Side-chain replacements in an antibody Fv designed against TsaE

The target is tRNA threonylcarbamoyladenosine biosynthesis protein TsaE from Bacteroidota: MEITIKSLDTIHEAAKEFIKGMGKGKVFAFYGKMGAGKTTFIKALCEVLGVEDVITSPTFSLINEYTDGQGNPIYHFDFYRIKKLEEVYDMGYEDYFYSGCLCLLEWPELIEGILPEDVVKITIEEQADGTRKLVCS

The starting Fv has heavy (HC) and light (LC) chains, each numbered sequentially: VH: EVQLVESGGGLVQPGGSLRLSCAASGFNFSNYAMNWVRQAPGKGLEWVANITWNGSATYYVDSVRGRFTISRDNAKNSLYLQMNSLRAEDTAVYYCARFHYGYSGGGPVVSFYWGQGTLVTVSS VL: DIQMTQSPSTLSASVGDRVTITCRASQSVVNFLAWYQQKPRKAPKLLIYKASSLQSGVPSRFSGSGSGTEFTLTISSLQPDDFATYYCQQFGLPPYTFGGGTKVEIK

Structure prediction before any mutation:
């Protein structure tokens, strides 16, 4: 699946297209350089799903929990600052990844060896013309 | 069945270069991080390098950093190790490996796979 | 980097003996520890994952225990097929470092 994000004006339409393509996937791992638009897209995705909470990257807290428009949890992770395996274990990562709830992961590179077998891996890359290309694995 | 087949080993002089390849089959190669592990003759296992599924991040043991480059070509189901400025202590059997512990709707899944290795000898 | 220290480096034993091998990590790896068996000129074979979980197809005489920084592999009754070298590995975060190995030899 390939989605082009032409601008911030079209990001919610890109998020709707992503939702149509999600299938049965629950855990989504987002790869891309800093500033590629991962958090911005996750914010748009959560807004389309009916989240009214403030959506920010949980870089220091490791995890934020949101509630979608139907009352279901959405878990938003950021592994950028992890230094010890205990941080990931102590948060109870298996309970979230195995919950059946939507999990949106930023900076999953360090924990790639322990991601769910059915994880959907997503790259976001800035193109030469300033648009973003989102590709699912 | 999962198969990892290394190639490109051989005899090379100190300071030389060599490129190892690993051909993967029996699984969706582009879904997994991949590793190189080496074993010097009569010695233990040493992890060498890791690359994420799409190549976005690479990690190296300190002794090879700046000299070795791990890369992948997902269209060819292939993993590579470019070895430059080779030293006698780089003499080893080099293994291609997948180390993945994850889970699905049915619970934890463990998939640790190794190739059979390719010998690199660095000698005058 | 997490250093993995394995002991003993060599162990002599007879068929039927109980064999214990230890692995110590320089910092906690929680339970993200694997045990391997390796025979000459062969790739390592996974025995135990997550410190204590037995890999499919591995005989029940093999068991693992420990968490944090101290881990043990036990063979309850050594068989002829078990004379090999054994390695521990942490697999939580890269670098995925290995212990130095324990060679189990016939007495």
């Amino acid at each position: 699946m390939e989605i082009t994000i032409k601008s911030l004006d079209t990001i919610h339409e890109a998020a709707k297209e992503f939702i149509k393509g999600m299938g049965k996937g629950k855990v989504f791992a987002f790869y891309g350089k800093m500033g590629a638009g991962k958090t911005t897209f996750i914010k748009a995705l959560c807004e389309v799903l009916g989240v009214e909470d403030v959506i920010t990257s949980p870089t220091f807290s490791l995890i934020n929990e949101y509630t979608d428009g139907q009352g279901n949890p959405i878990y938003h992770f950021d592994f950028y600052r992890i230094k010890k395996l205990e941080e990931v274990y102590d948060m109870g990562y298996e309970d979230y990844f195995y919950s059946g709830c939507l999990c949106l992961l930023e900076w999953p590179e360090l924990i790639e060896g322990i991601l769910p077998e059915d994880v959907v891996k997503i790259t976001i890359e800035e193109q030469a013309d300033g648009t973003r290309k989102l590709v699912c694995s | 069945e999962v198969q990892l087949v290394e190639s490109g080993g051989g005899l090379v002089q100190p300071g030389g270069s060599l490129r190892l390849s690993c051909a993967a089959s029996g699984f969706n190669f582009s879904n997994y991080a991949m590793n190189w592990v080496r074993q010097a003759p009569g010695k233990g296992l040493e992890w060498v390098a890791n690359i994420t599924w799409n190549g976005s991040a690479t990690y190296y043991v300190d002794s090879v950093r700046g000299r070795f480059t791990i890369s992948r070509d997902n269209a060819k189901n292939s993993l590579y190790l470019q070895m430059n400025s080779l030293r006698a202590e780089d003499t080893a059997v080099y293994y291609c490996a997948r180390f993945h512990y994850g889970y699905s709707g049915g619970g934890p899944v463990v998939s640790f796979y190794w190739g059979q290795g390719t010998l690199v000898t660095v000698s005058s | 980097d997490i250093q993995m220290t394995q002991s003993p480096s060599t162990l002599s034993a007879s068929v039927g003996d109980r064999v214990t091998i230890t692995c110590r990590a320089s910092q906690s790896v929680v339970n993200f520890l694997a045990w391997y068996q390796q025979k000459p000129r062969k790739a390592p074979k996974l025995l135990i994952y997550k410190a204590s979980s037995l890999q499919s197809g591995v005989p029940s005489r093999f068991s693992g225990s420990g968490s944090g920084t101290e881990f043990t592999l036990t063979i309850s009754s050594l068989q002829p097929d078990d004379f090999a070298t054994y390695y521990c590995q942490q697999f939580g975060l890269p670098p995925y470092t290995f212990g130095g190995g324990t060679k189990v030899e016939i007495k």

All structures and effects here are computed by comparing predicted interfaces, not measured.

HC N54 grazes target Y31 and T123, HC G107 has no steady contact, and LC P94 rests on target L110. True or false: HC N54D, HC G107L and LC P94W together would boost predicted affinity. False; it falls sharply. No reliable complex emerges, so the starting design remains the template, the best design so far. Tryptophan may crowd the site, but any of the three could be responsible.

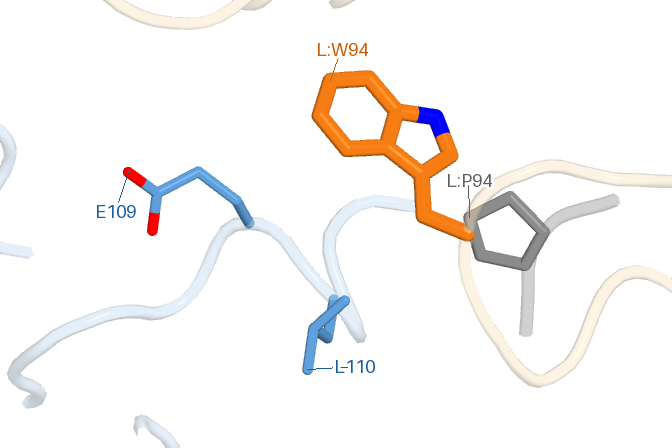
LC P94W near target E109 and L110, with the old side chain gray, the new one orange and target residues blue. Each close-up shows one of several predicted models, with close polar atoms joined by dashes; some don't hold up in repeat predictions, and the text doesn't count them.

HC A57 touches target E109, HC H100 hydrogen-bonds to target E117 and the L115 backbone, and LC F32 lies against target L85, Y93 and I114. How do HC A57L, HC H100A and LC F32N affect modelled recognition? It suffers badly, and the binder's placement becomes uncertain. Losing both the histidine's hydrogen bonds and a hydrophobic ring is a plausible cause.

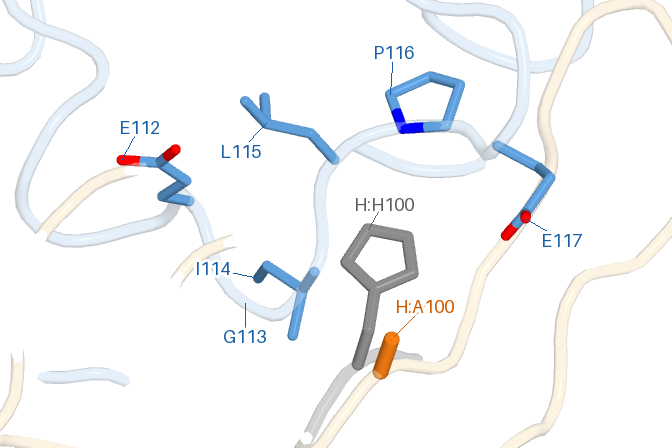
HC H100A, laid onto the earlier pose, beside target G113, L115 and E117.

HC Y101 and HC Y103 form backbone hydrogen bonds with target G113 and E117, respectively, and the latter also touches target Y98. Is the HC Y101F, HC Y103F variant expected to keep, gain or lose binding? It is likely to lose a great deal, with no convincing pose. Only two hydroxyls are removed, and the template's contacts do not explain their importance.

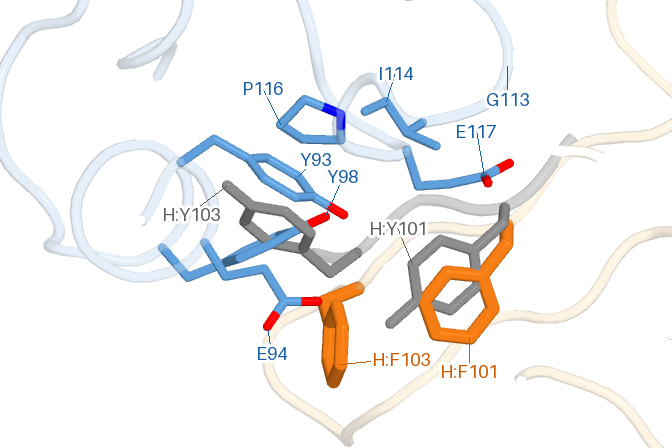
HC Y101F and HC Y103F near target E94, Y98, G113 and E117.

HC T52 packs against target E109 and E112, while LC S28 hydrogen-bonds to target E86. Would HC T52I with LC S28R compromise the binder's hold? Unlikely; the predicted hold tightens, and this becomes the template. Isoleucine adds contact with target Y31, and arginine forms salt bridges with target E86 and D90. Either the extra nonpolar packing or the charge pairing could account for the gain.

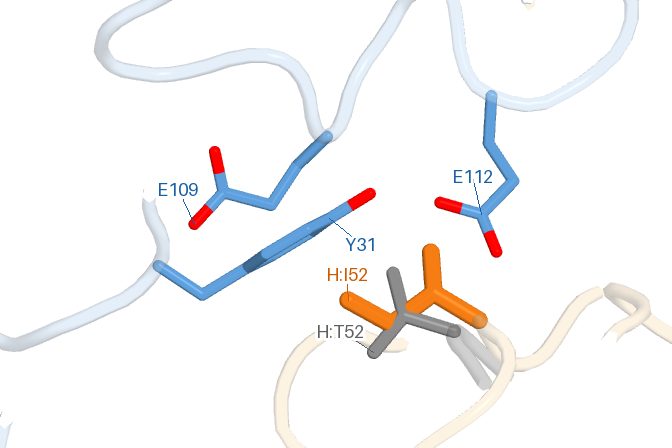
HC T52I beside target Y31, E109 and E112.

HC A57 sits against target E109, and HC S104 against target E117. True or false: HC A57E with HC S104Y would raise predicted affinity. False; it drops steeply, leaving no dependable complex. The new glutamate may repel target E109, or tyrosine may be too bulky for the serine's place.

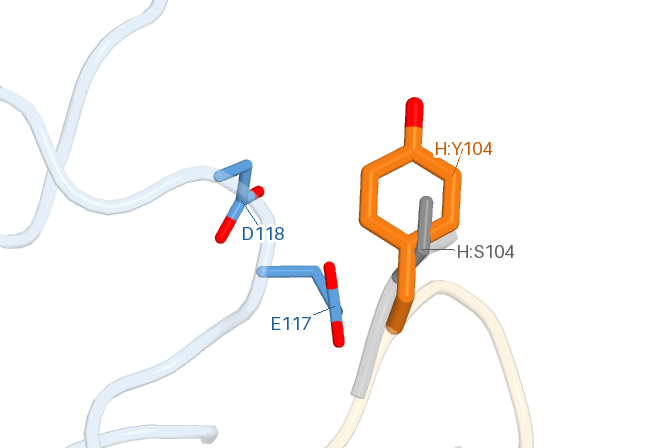
HC S104Y near target E117 and D118.

HC Y103 leans on target Y98 and hydrogen-bonds through its backbone to target Y98 and E117; HC P108 has no lasting contact. What do HC Y103S and HC P108S do to modelled recognition? It suffers. Serine 103 keeps those partners and serine 108 finds none, although HC H100 loses target G113 and HC Y101 gains target I114. A smaller contact surface or a floppier loop may be the cost.

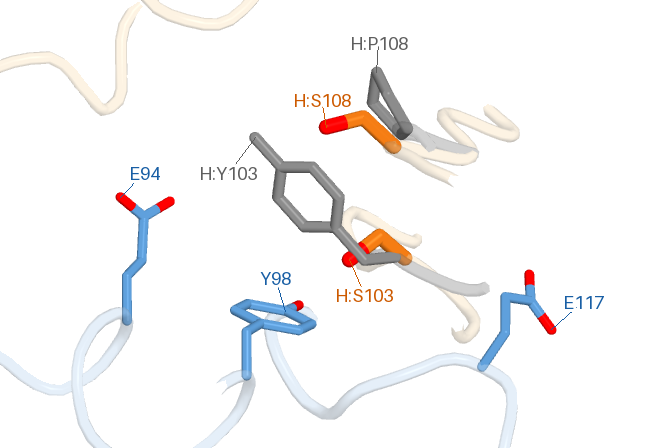
HC Y103S and HC P108S with target E94, Y98 and E117.

The HC N31 backbone hydrogen-bonds to target K121, and LC F32 covers target L85, Y93 and I114. Should HC N31S with LC F32V keep, gain or lose binding? A heavy loss is expected, and no credible pose remains. Valine may be too short to cover that hydrophobic patch, though the serine could also contribute.

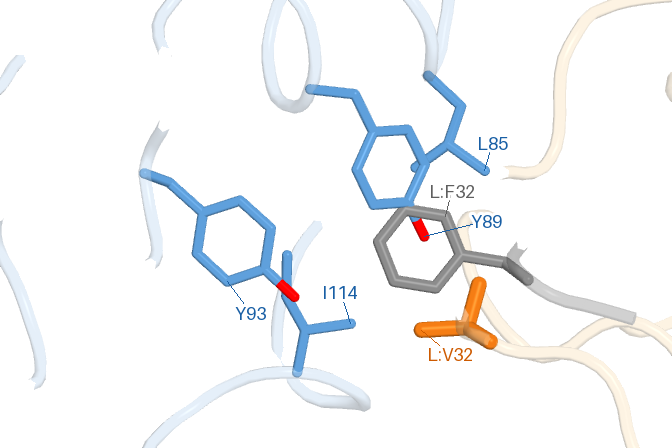
LC F32V facing target L85, Y89, Y93 and I114.

HC N31 has its backbone bond to target K121, HC G102 brushes target Y98, L115 and E117, and LC V29 skims target L85. Would HC N31F, HC G102W and LC V29I weaken the hold? Unlikely; it is predicted to tighten, and all three enter the template. Phenylalanine keeps the backbone bond and packs against target E117, V119 and K121. Tryptophan touches target P116 and hydrogen-bonds to E117, while isoleucine stays peripheral. HC Y103 trades its backbone bond with target E117 for contacts with E94. The added aromatic surface may help, but credit cannot be assigned from this trial.

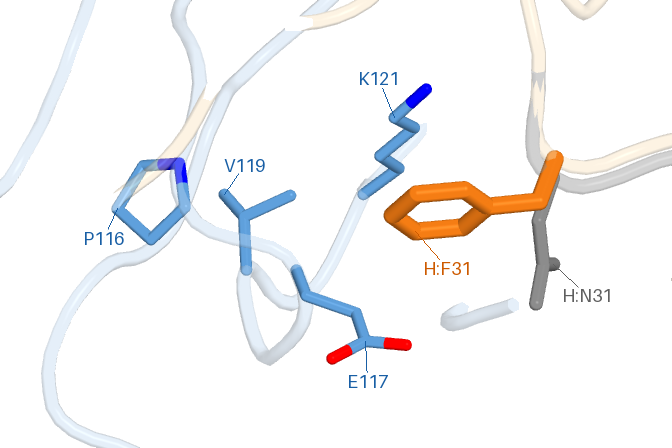
HC N31F beside target P116, E117, V119 and K121.

HC Y103 now packs against and hydrogen-bonds to both target E94 and Y98. True or false: HC Y103S alone would boost predicted affinity. False; it goes down. Serine retains both hydrogen bonds but no longer packs against target E94. The ring's bulk therefore seems useful, which also fits the earlier result with serine here.

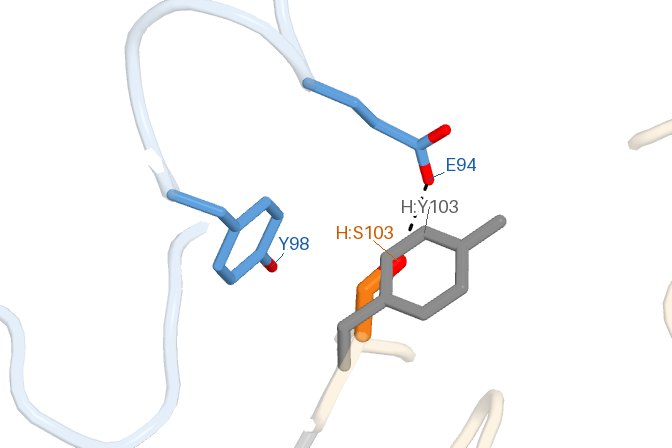
HC Y103S near target E94 and Y98.

HC Y32 lightly touches target E117. HC W53 hydrogen-bonds to target Y31 and spans E112, K121, T123 and S137, while HC H100 bonds to the target L115 backbone. How does modelled recognition respond to HC Y32L, HC W53F and HC H100K? It suffers severely, with no trustworthy complex. Phenylalanine lacks tryptophan's breadth and donor nitrogen, and flexible lysine may be a poor substitute for histidine's compact ring.

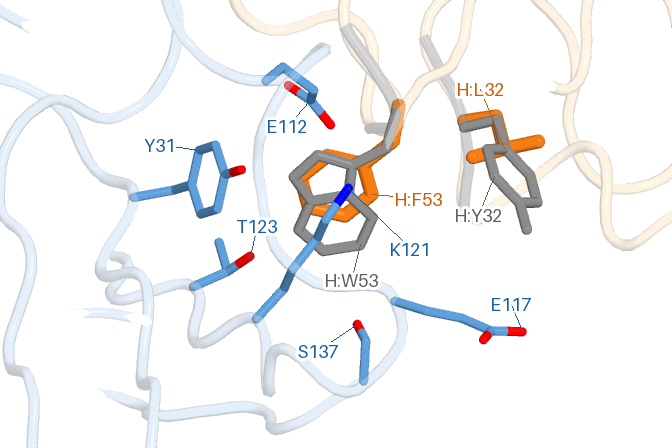
HC W53F and HC Y32L near target Y31, E112, E117 and K121.

LC F32 contacts target L85, Y93 and I114, LC K50 forms a salt bridge with target E94, and LC L93 nestles among target I82, K84, L85, L110 and I111. Are LC F32Y, LC K50Q and LC L93D expected to keep, gain or lose binding? They are likely to lose much of it, and the pose becomes unreliable. Glutamine cannot form the salt bridge, and aspartate would bring charge into largely hydrophobic surroundings; either could be costly.

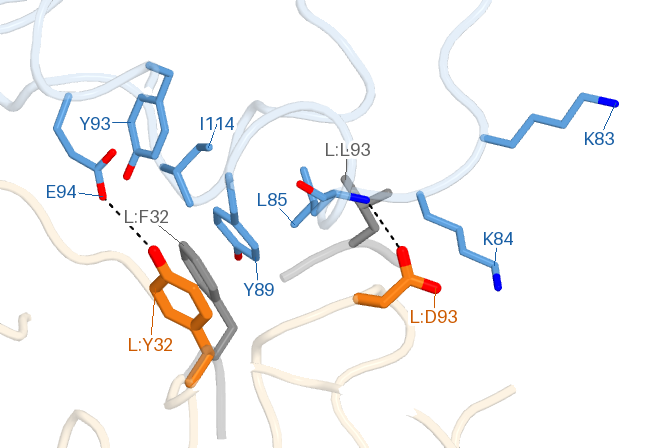
LC L93D and LC F32Y near target K84, L85, Y93 and I114.

HC W102 rests on target P116 and E117 and hydrogen-bonds to the latter. Would HC W102G compromise the hold? Unlikely; the predicted hold tightens, so glycine returns to the template. It makes little contact itself, but HC Y103 regains its backbone bond to target E117 while releasing E94, and HC H100 bonds to target E117 and the E112 backbone. Glycine probably lets the loop settle better, suggesting that the earlier gain came from HC N31F, LC V29I or both.

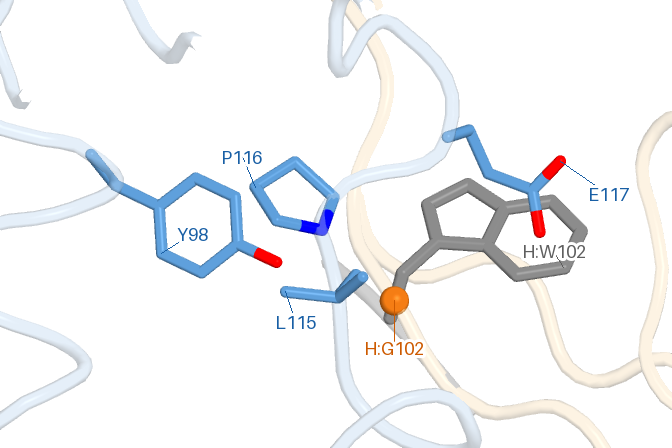
HC W102G near target Y98, L115, P116 and E117.

HC F112 has no steady target contact, and LC R28 forms a salt bridge with target E86. True or false: HC F112Y with LC R28S would increase predicted affinity. True, it goes up, and both join the template. The tyrosine stays off the interface, while serine hydrogen-bonds to target E86. HC Y101 gains a hydrogen bond to target E94 and the LC F91 backbone one to target Y89, although HC W53 and HC H100 lose bonds involving target E112. The binder may have shifted favorably, and the salt bridge appears dispensable.

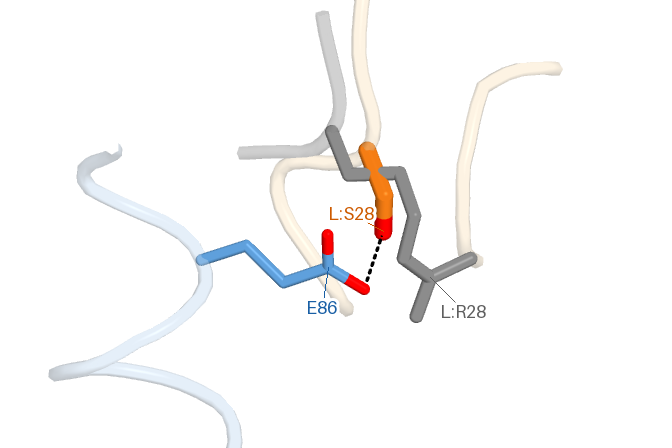
LC R28S beside target E86.

HC W53 bonds to target Y31 and covers its neighbors, HC H100 lies against target G113 and L115, and HC V109 touches target E117. What happens to modelled recognition with HC W53F, HC H100K and HC V109R? It deteriorates greatly, and no firm pose is found. Arginine could in principle pair with target E117, but the other two replacements have now appeared together in two large losses, which casts suspicion on at least one.

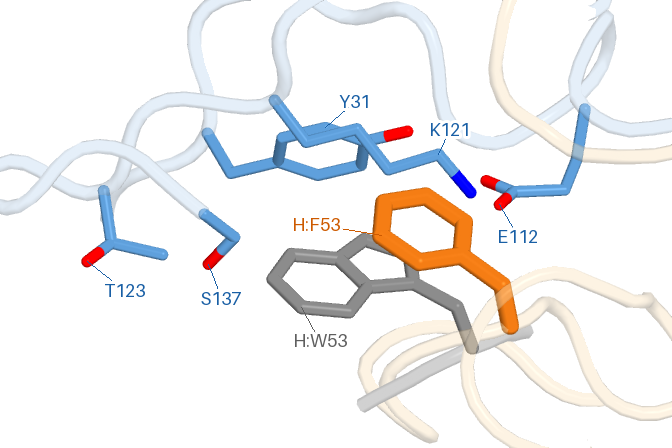
HC W53F, laid onto the earlier pose, near target Y31, E112, K121 and T123.

HC F31 packs against target E117, V119 and K121, with a backbone bond to K121. Would HC F31L be expected to keep, gain or lose binding? A large loss is likely, with no reliable complex. Since asparagine works here too, shape may matter more than hydrophobicity: an amide and a ring are both flat, whereas leucine is not.

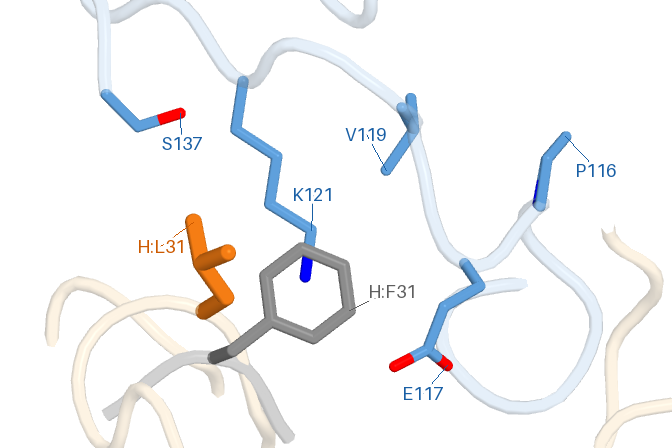
HC F31L beside target E117, V119 and K121.

HC A33 packs against target E112, HC Y59 grazes target E109 and L110, and LC P94 brushes target L85 and L110. Would HC A33R, HC Y59K and LC P94W undermine the hold? Yes, severely, according to the prediction, which cannot place the binder with confidence. Positive charges might seem suited to the nearby glutamates, but arginine or tryptophan may simply not fit.

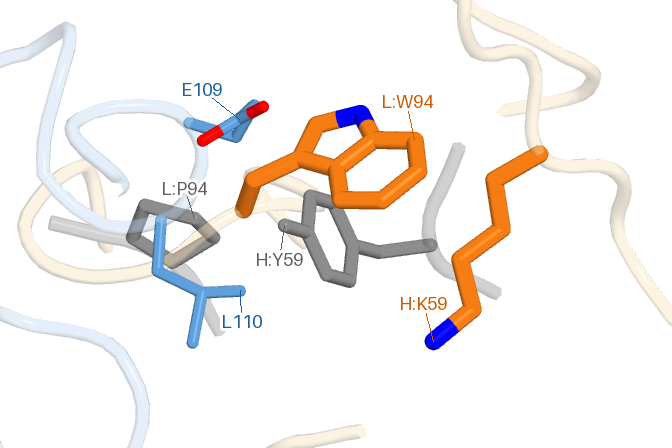
LC P94W and HC Y59K near target E109 and L110.

HC Y101 hydrogen-bonds to target E94 and, backbone to backbone, to target G113. True or false: HC Y101L would boost predicted affinity. False; it falls sharply. The backbone bond survives, but the bond to target E94 disappears, and HC A33 loses contact with target E112. Tyrosine probably both braces the loop and offers a useful hydroxyl, consistent with the earlier loss involving phenylalanine here.

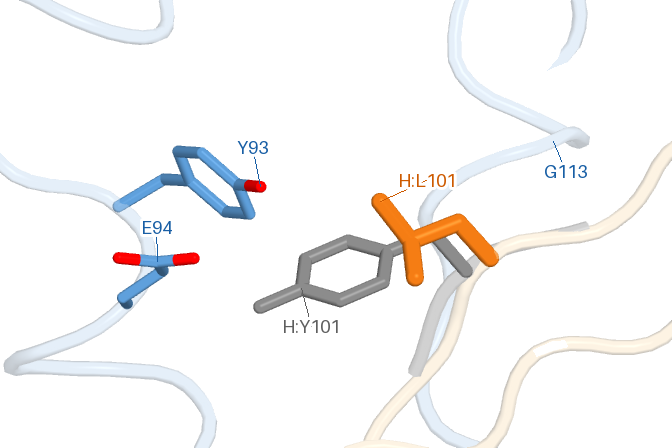
HC Y101L near target Y93, E94 and G113.

The best design carries HC N31F, HC T52I, HC F112Y and LC V29I, and is predicted to bind far better than the start: VH: EVQLVESGGGLVQPGGSLRLSCAASGFNFSFYAMNWVRQAPGKGLEWVANIIWNGSATYYVDSVRGRFTISRDNAKNSLYLQMNSLRAEDTAVYYCARFHYGYSGGGPVVSYYWGQGTLVTVSS VL: DIQMTQSPSTLSASVGDRVTITCRASQSIVNFLAWYQQKPRKAPKLLIYKASSLQSGVPSRFSGSGSGTEFTLTISSLQPDDFATYYCQQFGLPPYTFGGGTKVEIK

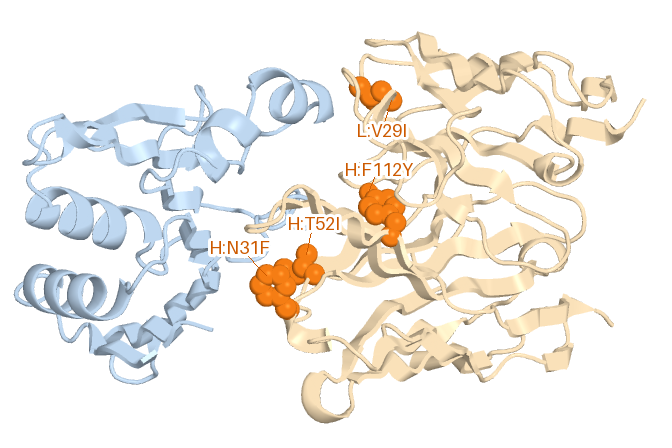
The final complex, with the target pale blue, the binder pale orange and side chains that differ from the start as orange spheres.

The predictions favor broad packing around target Y31, V119 and K121, supplied by aromatic HC F31 and HC W53 with nonpolar HC I52 alongside. Along target G113 to E117 and nearby E94 and Y98, they favor a loop with hydrogen-bonding HC H100, tyrosines at HC 101 and 103, and glycine between them. Hydrophobic LC F32 and LC L93 cover the patch around target L85, Y89, Y93 and I114, while LC K50 pairs with target E94 and a small polar LC S28 suffices at target E86.

The clearest replacements to avoid, each tested alone, are leucine at HC 31 or 101, tryptophan at HC 102 and serine at HC 103. Combined trials also argue, less certainly, against shrinking HC W53 or LC F32, replacing HC H100, putting charge at LC 93, or enlarging HC A33, HC A57 or LC P94. Although this target surface is acidic, the predictions seem to reward fitted shape and hydrogen bonds more than added positive charge.